The target is a bacterial endonuclease.

Target sequence: MNWQVYIILCSDNSLYTGISTDPERRMAQHLAGTGAKYFRGRTPLRLVYLESGHDRGSAGRREAQIKRLPLTAKRQLIAAAKFPAPQF

Starting antibody Fv, numbered sequentially along each chain: VH: QVQLVQSGAEVKKPGASVKVSCKGSGYTFTDVQIHWVRQAPGQRLEWIGEISTNPIHTRYNQKFKGRVTLTVDISASTAYMELSSLRSEDTAVYYCARQDIVLGEEEIWGQGTLVTVSS VL: DVVMTQSPLSLPVTPGEPASISCRSSQSLLNRDGDTNLNWYLQKPGQSPQLLIYGVSDRASGVPDRFSGSGSGTDFTLKISRVEAEDVGVYYCMQRSHGPPTFGQGTKVEIK

Computed backbone of the complex, before any changes:
């Protein structure tokens, strides 16, 4: 129950959905260029959504659900979570 | 009421630089993305670059190859675009546009700044 | 860069009639997160552009429901169900899915 679903706001205003046991460390890997290929040519700006309380399987299923949402629903999800002030 | 107000029209010679300002009122720039777009006479809109404020990050269209610099003064709610080594083909109306980073459904445009480059 | 091609480039209309504008991209705009970042803008005479539609089909705040967007992949459409006099101007599609954001050539909508 230590897996989280996260969303990163990217420099091109796109959203990247992923799962990790440590989203802060995972974002640092993306910034350093050792993470996902998606960040070749775009910069992860900040985490805008965290959803805790998952195991790996439930996090993966939730990630897939979020990726199927229309962009407006993704932004509503982010807004409803009332994500705190920026961490960087 | 939210507005973006840009600096006035400018006439420049080739090789000079121009710095266009984009001041927000009714909004803070603490969590925004400011885009810069130009429109030459009779041409389509062309994206120049963008600056985010949380964290501060810039992205540029490679077409401009280091001739453009985007900055922001968060406390003054003002963004700036500086374009150097001006050419006649840089004659255009230059726009700034603000987007709330989180919501994304609002996009506010400045009134435009005509930059004319002629010898 | 992704090339955006609009048709028609000129669209004379009679008020009260529908209008339809096509936009085609040189590659799919679907990204790895399942999003398609395709926007429509209206530039009224003498004004700056204004956002009408984002994400293919979502209306921006304050945009009347006579405007609708649709499409997927490389083919997108803006429809105006009943054109009004204030709808005249140049309509642009724009993509933000790949590389630098790029705009179509514009479609000039005018009353005939």
């Amino acid at each position: 129950m230590n897996w989280q679903v996260y969303i990163i706001l990217c420099s091109d205003n796109s959203l990247y959905t992923g799962i990790s046991t440590d989203p802060e460390r995972r974002m640092a890997q993306h910034l350093a260029g050792t993470g996902a290929k998606y960040f070749r040519g775009r910069t992860p700006l900040r985490l805008v959504y965290l959803e805790s309380g998952h195991d790996r399987g439930s996090a993966g299923r939730r990630e897939a659900q979020i990726k199927r949402l229309p962009l407006t629903a993704k932004r509503q999800l982010i807004a409803a979570a009332k994500f705190p002030a920026p961490q960087f | 009421q939210v507005q973006l107000v840009q600096s006035g029209a400018e006439v420049k010679k080739p090789g000079a630089s121009v710095k266009v300002s984009c001041k927000g009122s009714g909004y803070t720039f603490t969590d925004v993305q400011i885009h810069w777009v130009r429109q030459a006479p009779g041409q389509r809109l062309e994206w120049i670059g963008e600056i985010s404020t949380n964290p501060i990050h810039t992205r540029y269209n490679q077409k401009f190859k280091g001739r453009v610099t985007l900055t922001v003064d968060i406390s003054a709610s003002t963004a700036y675009m500086e374009l150097s080594s001006l050419r006649s083909e840089d004659t255009a109306v230059y726009y700034c546009a603000r987007q709330d980073i989180v919501l994304g459904e609002e996009e506010i445009w400045g009134q435009g700044t005509l930059v004319t480059v002629s010898s | 860069d992704v090339v955006m091609t609009q048709s028609p480039l000129s669209l004379p209309v009679t008020p009260g009639e529908p209008a339809s504008i096509s936009c085609r991209s040189s590659q799919s705009l679907l990204n790895r997160d399942g999003d398609t970042n395709l926007n429509w803008y209206l530039q009224k005479p003498g004004q700056s552009p204004q956002l009408l539609i984002y994400g293919v089909s979502d209306r921006a705040s304050g945009v009347p429901d006579r405007f609708s967007g649709s499409g997927s992949g490389t083919d997108f459409t803006l429809k105006i169900s009943r054109v009004e006099a204030e709808d005249v101007g140049v309509y642009y599609c724009m993509q933000r899915s790949h590389g630098p954001p790029t705009f179509g050539q514009g479609t000039k909508v005018e009353i005939k």

Every structure and outcome described here comes from computational prediction, and none has been measured.

## Heavy-chain V102D

Heavy-chain Val102, in CDR-H3, rests against Ile78 on a target helix. Is V102D predicted to strengthen or weaken the complex?

Result: It weakens the modelled complex, so the starting design remains the parent, the best design so far. The mutant cannot be placed reliably on the target. A charged carboxylate is probably a poor partner for hydrophobic Ile78.

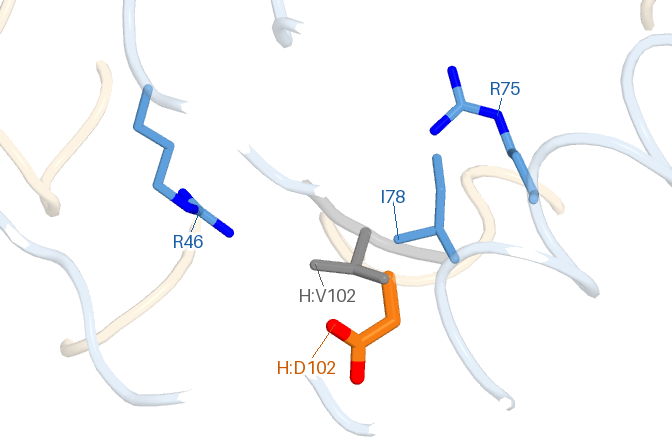
Heavy-chain V102D is overlaid on the parent's pose, with the old side chain gray, the new one orange, and target Arg46, Arg75 and Ile78 blue. The close-ups each come from a single predicted structure, whose polar contacts are dashed; only those that persist from model to model count as bonds in the text.

## Light-chain D33Q

Light-chain Asp33, in CDR-L1, touches target Tyr16, Thr17 and Lys67, hydrogen-bonds to Thr17 and Lys74, and forms a salt bridge with Lys74. Before D33Q goes on the order sheet, is it expected to hurt binding?

Result: No, it helps predicted binding, and this mutant becomes the parent. Gln33 keeps the backbone-mediated hydrogen bonds with target Thr17 and Lys74 and lies against Tyr16 and Tyr38, while heavy-chain His57 gains contact with target Ser11. The salt bridge is gone, but a longer, neutral amide may suit these aromatic neighbours better.

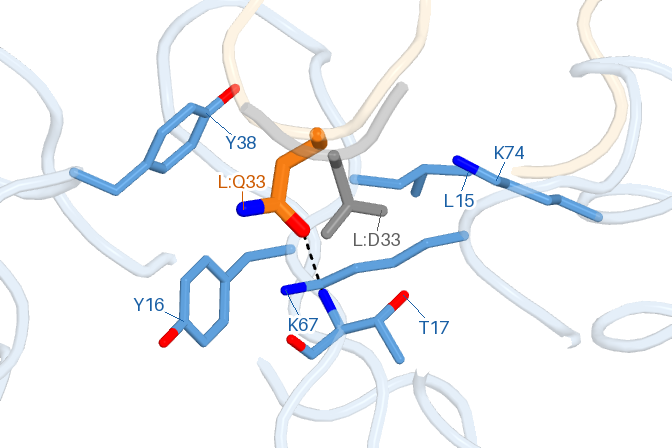
Light-chain D33Q is shown with target Tyr16, Thr17, Tyr38, Lys67 and Lys74.

## Light-chain H98G

Light-chain His98, in CDR-L3, has no consistent contact with the target. How does H98G change binding?

Result: It leaves predicted binding about as is, and the parent stays. Gly98 makes no lasting contact either, which may explain the tolerance. Elsewhere, the backbone of heavy-chain Ile101 gains a hydrogen bond to target Arg75, and heavy-chain His57 loses contact with target Ser11.

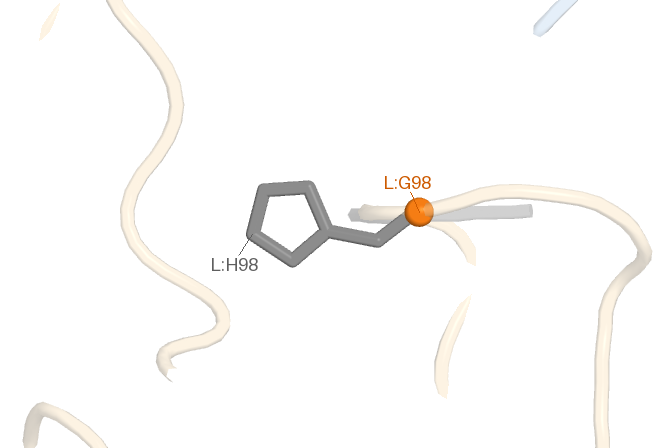
Light-chain H98G is shown with no target residue near enough to draw.

## Heavy-chain Q33D

Heavy-chain Gln33, in CDR-H1, leans on target Asn13. Would the Q33D mutant be preferred over the parent for engaging the target?

Result: No, the parent is predicted to bind far better and is kept. No dependable arrangement emerges for the mutant. Aspartate may be too short to preserve the contact, and its charge may be costly to bury.

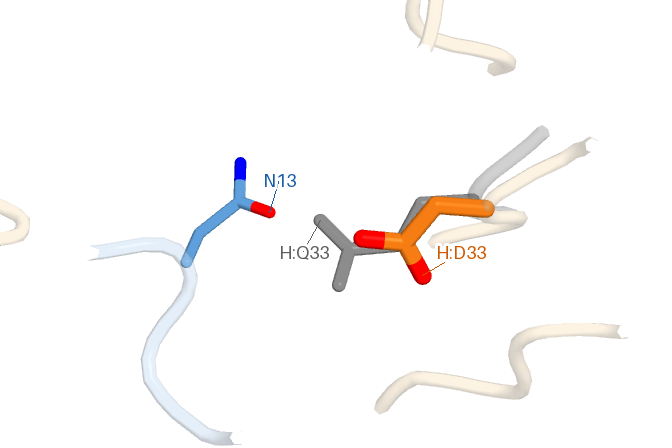
Heavy-chain Q33D is overlaid on the parent's pose beside target Asn13.

## Light-chain R96M

Light-chain Arg96, in CDR-L3, also touches target Asn13. Is R96M deleterious to binding?

Result: No, it is roughly neutral in the prediction, and the parent is unchanged. Met96 still meets Asn13, suggesting that a long side chain can supply this contact without a charge. Heavy-chain Glu50 and Arg59 gain hydrogen bonds to target Asn13 and the Ser11 backbone, respectively, with no clear net benefit.

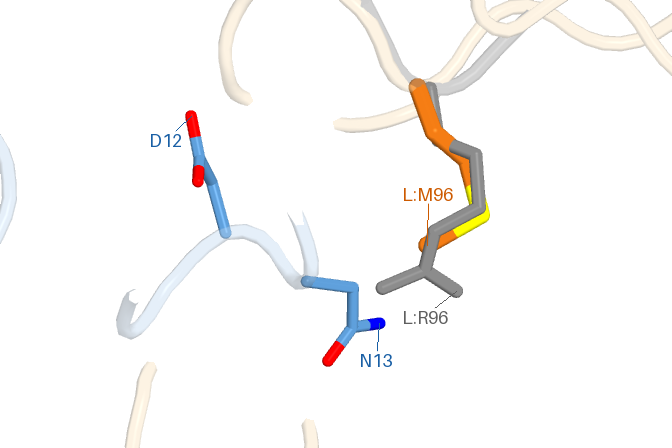
Light-chain R96M is shown with target Asp12 and Asn13.

## Heavy-chain H57T

Heavy-chain His57, in CDR-H2, lies against target Ser11, Thr43 and Leu45. Does the H57T mutant hold onto the target as well as the parent?

Result: No, it is predicted to hold on less well and is set aside. Thr57 reaches only Leu45, probably because it cannot span the surface the ring covers. Hydrogen bonds appear elsewhere, to target Ser11, Tyr38 and Arg42, but heavy-chain Arg59 loses contact with target Asp12, as does light-chain Arg32 with target Tyr38.

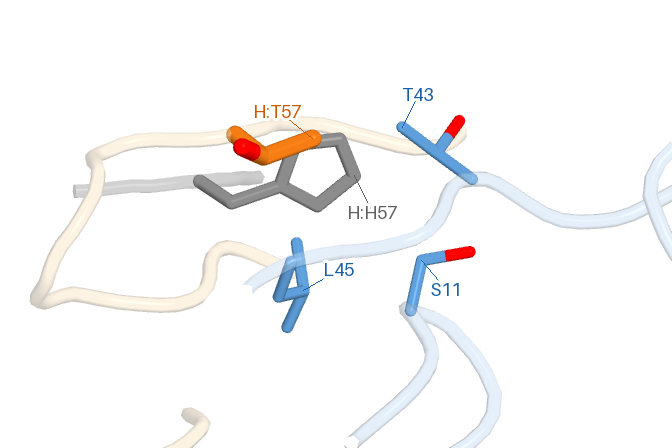
Heavy-chain H57T is shown with target Ser11, Thr43 and Leu45.

## Light-chain D35W

Light-chain Asp35, in CDR-L1, sits against target Lys74 and forms a salt bridge with it. Does D35W strengthen or weaken the complex?

Result: It greatly weakens the predicted complex, so the parent stands. The mutant's contacts are uncertain. Tryptophan cannot replace the charge pairing, and its bulk may be hard to accommodate.

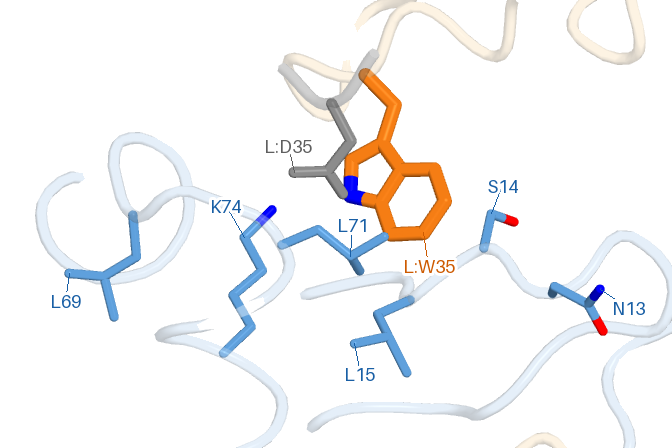
Light-chain D35W is shown with target Asn13, Leu15, Leu71 and Lys74.

## Heavy-chain R59K + light-chain D35F

Heavy-chain Arg59, in CDR-H2, touches target Asp12, while light-chain Asp35 pairs with target Lys74. Should someone ordering R59K + D35F expect it to hurt binding?

Result: Yes, predicted binding suffers badly, and neither edit is kept. The mutant has no trustworthy modelled position, and the edits' effects cannot be separated. Losing the Lys74 salt bridge is a plausible cause, since D35W also removes it.

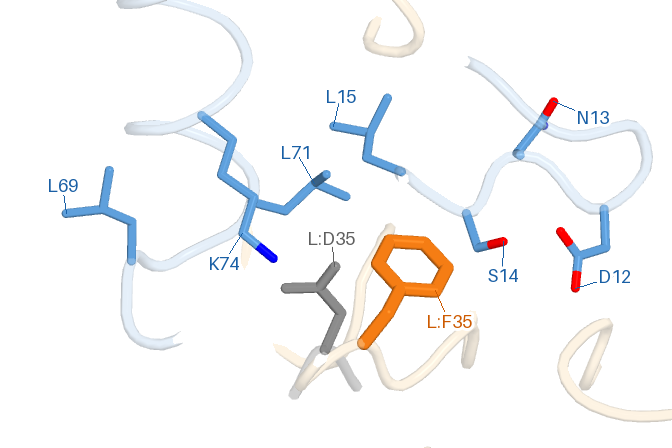
Light-chain D35F is shown with target Asp12, Leu15, Leu71 and Lys74.

## Heavy-chain D31I

Heavy-chain Asp31, in CDR-H1, forms a salt bridge with Arg46 on a target strand. Briefly, what does D31I do to binding?

Result: It severely erodes predicted binding, and the parent stays. How the mutant sits is unresolved, but isoleucine presumably leaves Arg46 without its negative partner.

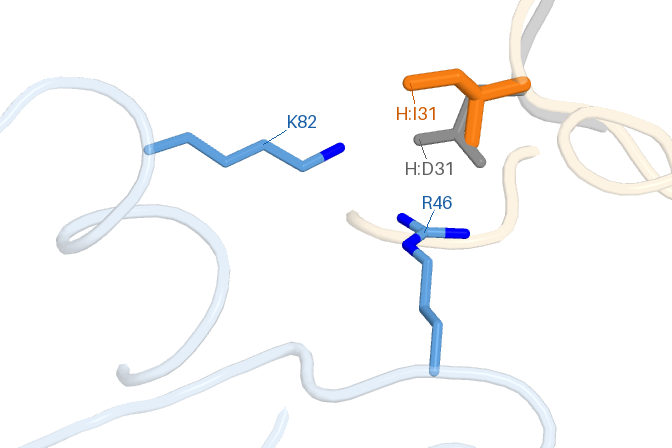
Heavy-chain D31I is overlaid on the parent's pose near target Arg46 and Lys82.

## Heavy-chain P55F

Heavy-chain Pro55, in CDR-H2, nestles against target Leu45. Would the P55F mutant be a better choice than the parent?

Result: No, the parent is expected to bind far better and is retained. The prediction settles on no clear placement. Phenylalanine is also hydrophobic, so the trouble may lie in its size or in losing proline's restraint on the loop.

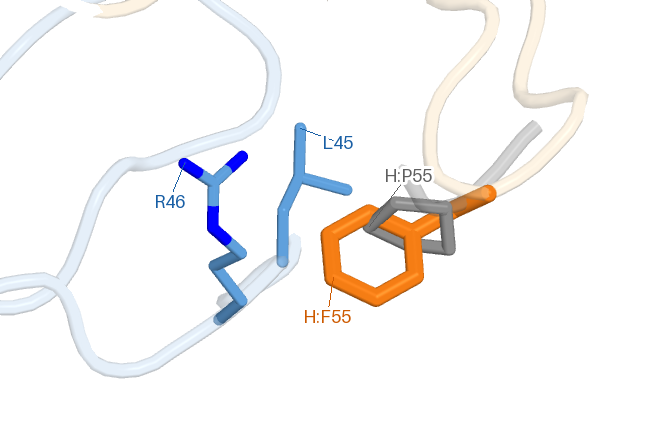
Heavy-chain P55F is overlaid on the parent's pose beside target Leu45 and Arg46.

## Heavy-chain L103E + light-chain Q33E

Heavy-chain Leu103, in CDR-H3, only grazes target Arg75 and Ala79. Light-chain Gln33 contacts target Tyr16 and Tyr38 and hydrogen-bonds to Thr17 and Lys74. Is L103E + Q33E deleterious to binding?

Result: Yes, it is predicted to be highly deleterious, and both edits are dropped. No reliable contacts can be read. Q33E restores a negative charge where glutamine outperforms aspartate, which may contribute, but L103E could equally be responsible.

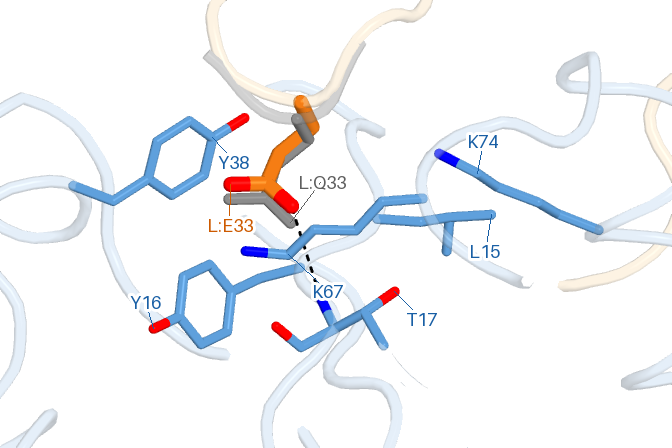
Light-chain Q33E is shown with target Tyr16, Thr17, Tyr38 and Lys74.

## Heavy-chain Q33F

Heavy-chain Gln33 still rests on target Asn13 in the parent. Does the Q33F mutant grip the target as well as before?

Result: Yes, and its predicted grip is better still, making it the new parent. Phe33 keeps the Asn13 contact and also reaches target Leu9. The ring probably supplies a nonpolar surface for that leucine, which glutamine and aspartate cannot match.

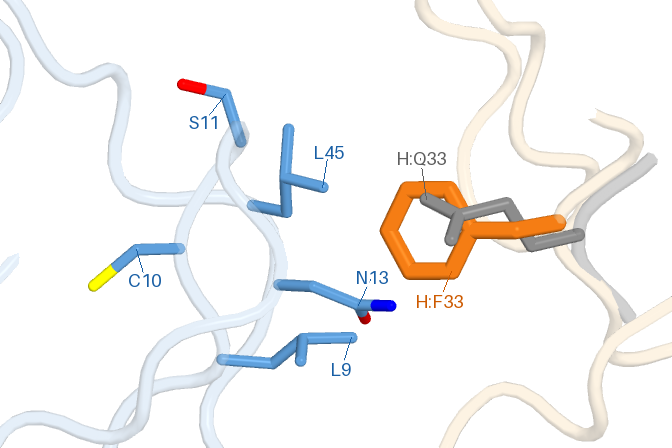
Heavy-chain Q33F is shown with target Leu9, Ser11, Asn13 and Leu45.

## Heavy-chain V102I

In this parent, heavy-chain Val102 only skims target Arg46, Arg75, Ile78, Ala79 and Lys82. Does V102I make the complex stronger or weaker?

Result: It strengthens the computed complex and is carried forward. Ile102 settles against target Val48, Ile78 and Ala79, and its backbone hydrogen-bonds to Arg75. The extra carbon seems to fill this hydrophobic patch better, although light-chain Tyr54 loses its hydrogen bond to target Thr72.

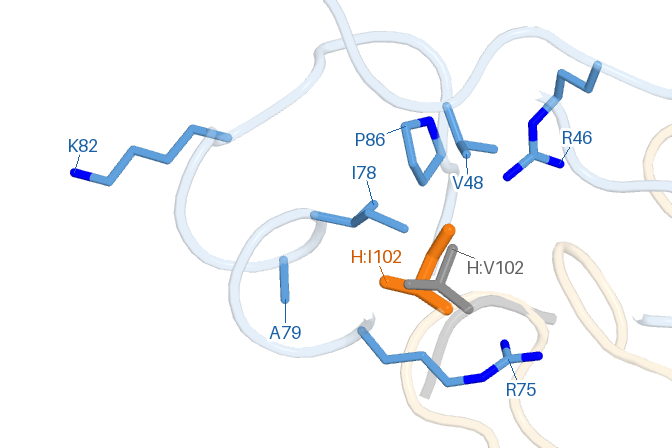
Heavy-chain V102I is shown with target Val48, Arg75, Ile78 and Ala79.

## Heavy-chain F33Y + light-chain G34Y

Heavy-chain Phe33 contacts target Leu9 and Asn13, while light-chain Gly34, in CDR-L1, just brushes target Lys67. Before F33Y + G34Y is ordered, is it likely to hurt binding?

Result: Yes, modelled binding suffers, so the parent is kept. Heavy-chain Tyr33 retains Asn13 but loses Leu9, and light-chain Tyr34 still hardly reaches Lys67. Heavy-chain Gln99 loses its hydrogen bond to target Asn13, though light-chain Asp35 gains packing against target Lys74. The added hydroxyl may shift the heavy-chain ring away from Leu9, but neither edit is tested alone.

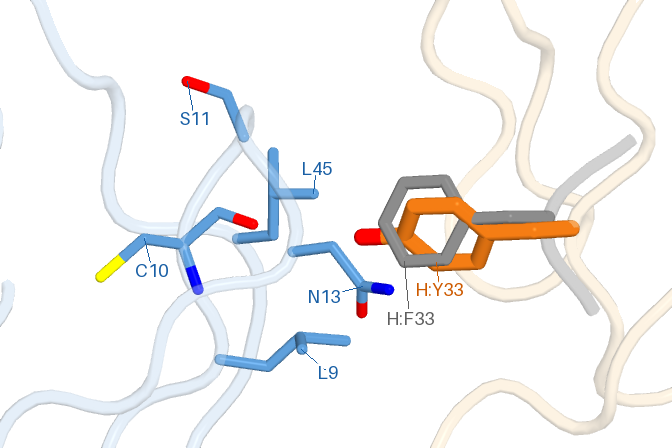
Heavy-chain F33Y is shown with target Leu9, Ser11, Asn13 and Leu45.

## Heavy-chain I102W + light-chain R32E

Heavy-chain Ile102 touches target Val48, Ile78 and Ala79, with a backbone hydrogen bond to Arg75. Light-chain Arg32, in CDR-L1, makes only glancing contact with target Lys37 and Tyr38. In short, how does I102W + R32E change binding?

Result: It boosts predicted binding, and both edits are kept. Trp102 gives up the hydrogen bond but covers the same patch and extends to target Lys82. Glu32 lightly touches target Lys37, Tyr38 and Lys67. Heavy-chain Phe33 gains contact with target Ser11, and the light-chain Ser97 backbone hydrogen-bonds to target Arg42. Broader packing, a better charge match near the lysines, or both could explain the gain.

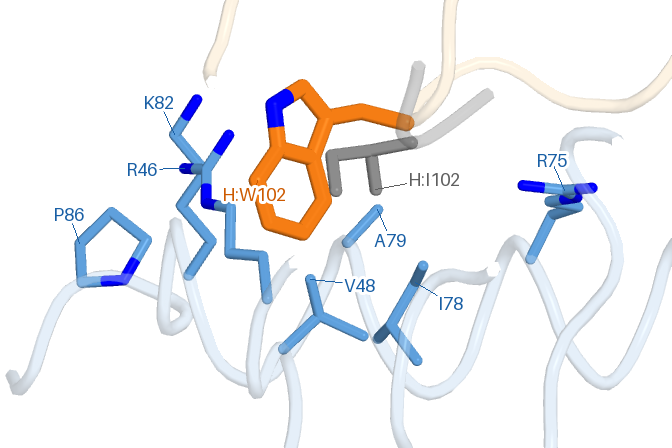
Heavy-chain I102W is shown with target Val48, Ile78, Ala79 and Lys82.

## Which design is best overall?

The best design carries heavy-chain Q33F + V102W and light-chain R32E + D33Q. It is predicted to bind far better than the start, and its interface is modelled with confidence.

Its sequence: VH: QVQLVQSGAEVKKPGASVKVSCKGSGYTFTDVFIHWVRQAPGQRLEWIGEISTNPIHTRYNQKFKGRVTLTVDISASTAYMELSSLRSEDTAVYYCARQDIWLGEEEIWGQGTLVTVSS VL: DVVMTQSPLSLPVTPGEPASISCRSSQSLLNEQGDTNLNWYLQKPGQSPQLLIYGVSDRASGVPDRFSGSGSGTDFTLKISRVEAEDVGVYYCMQRSHGPPTFGQGTKVEIK

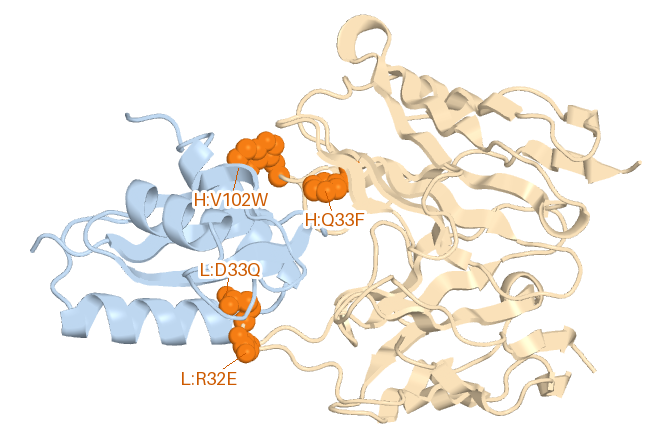
The whole final complex is shown with the target pale blue, the binder pale orange, and side chains that differ from the start as orange spheres.

## What does this target want from a binder?

The predictions favor hydrophobic side chains at heavy-chain positions 33 and 102. Phenylalanine at 33 suits target Leu9 and Asn13. At 102, facing target Val48, Ile78 and Ala79, isoleucine improves on valine, and tryptophan does better again when accompanied by light-chain R32E.

They also favor aspartates at heavy-chain 31 and light-chain 35, opposite target Arg46 and Lys74, and neutral glutamine at light-chain 33, beside target Tyr16, Thr17 and Tyr38. Heavy-chain Pro55 and His57 are best kept against target Leu45, whereas light-chain 96 and 98 tolerate the edits tried.

The predictions argue against aspartate at heavy-chain 33 or 102, a bulky ring at heavy-chain 55, a short side chain at heavy-chain 57, and hydrophobic replacements for the salt-bridging aspartates at heavy-chain 31 and light-chain 35.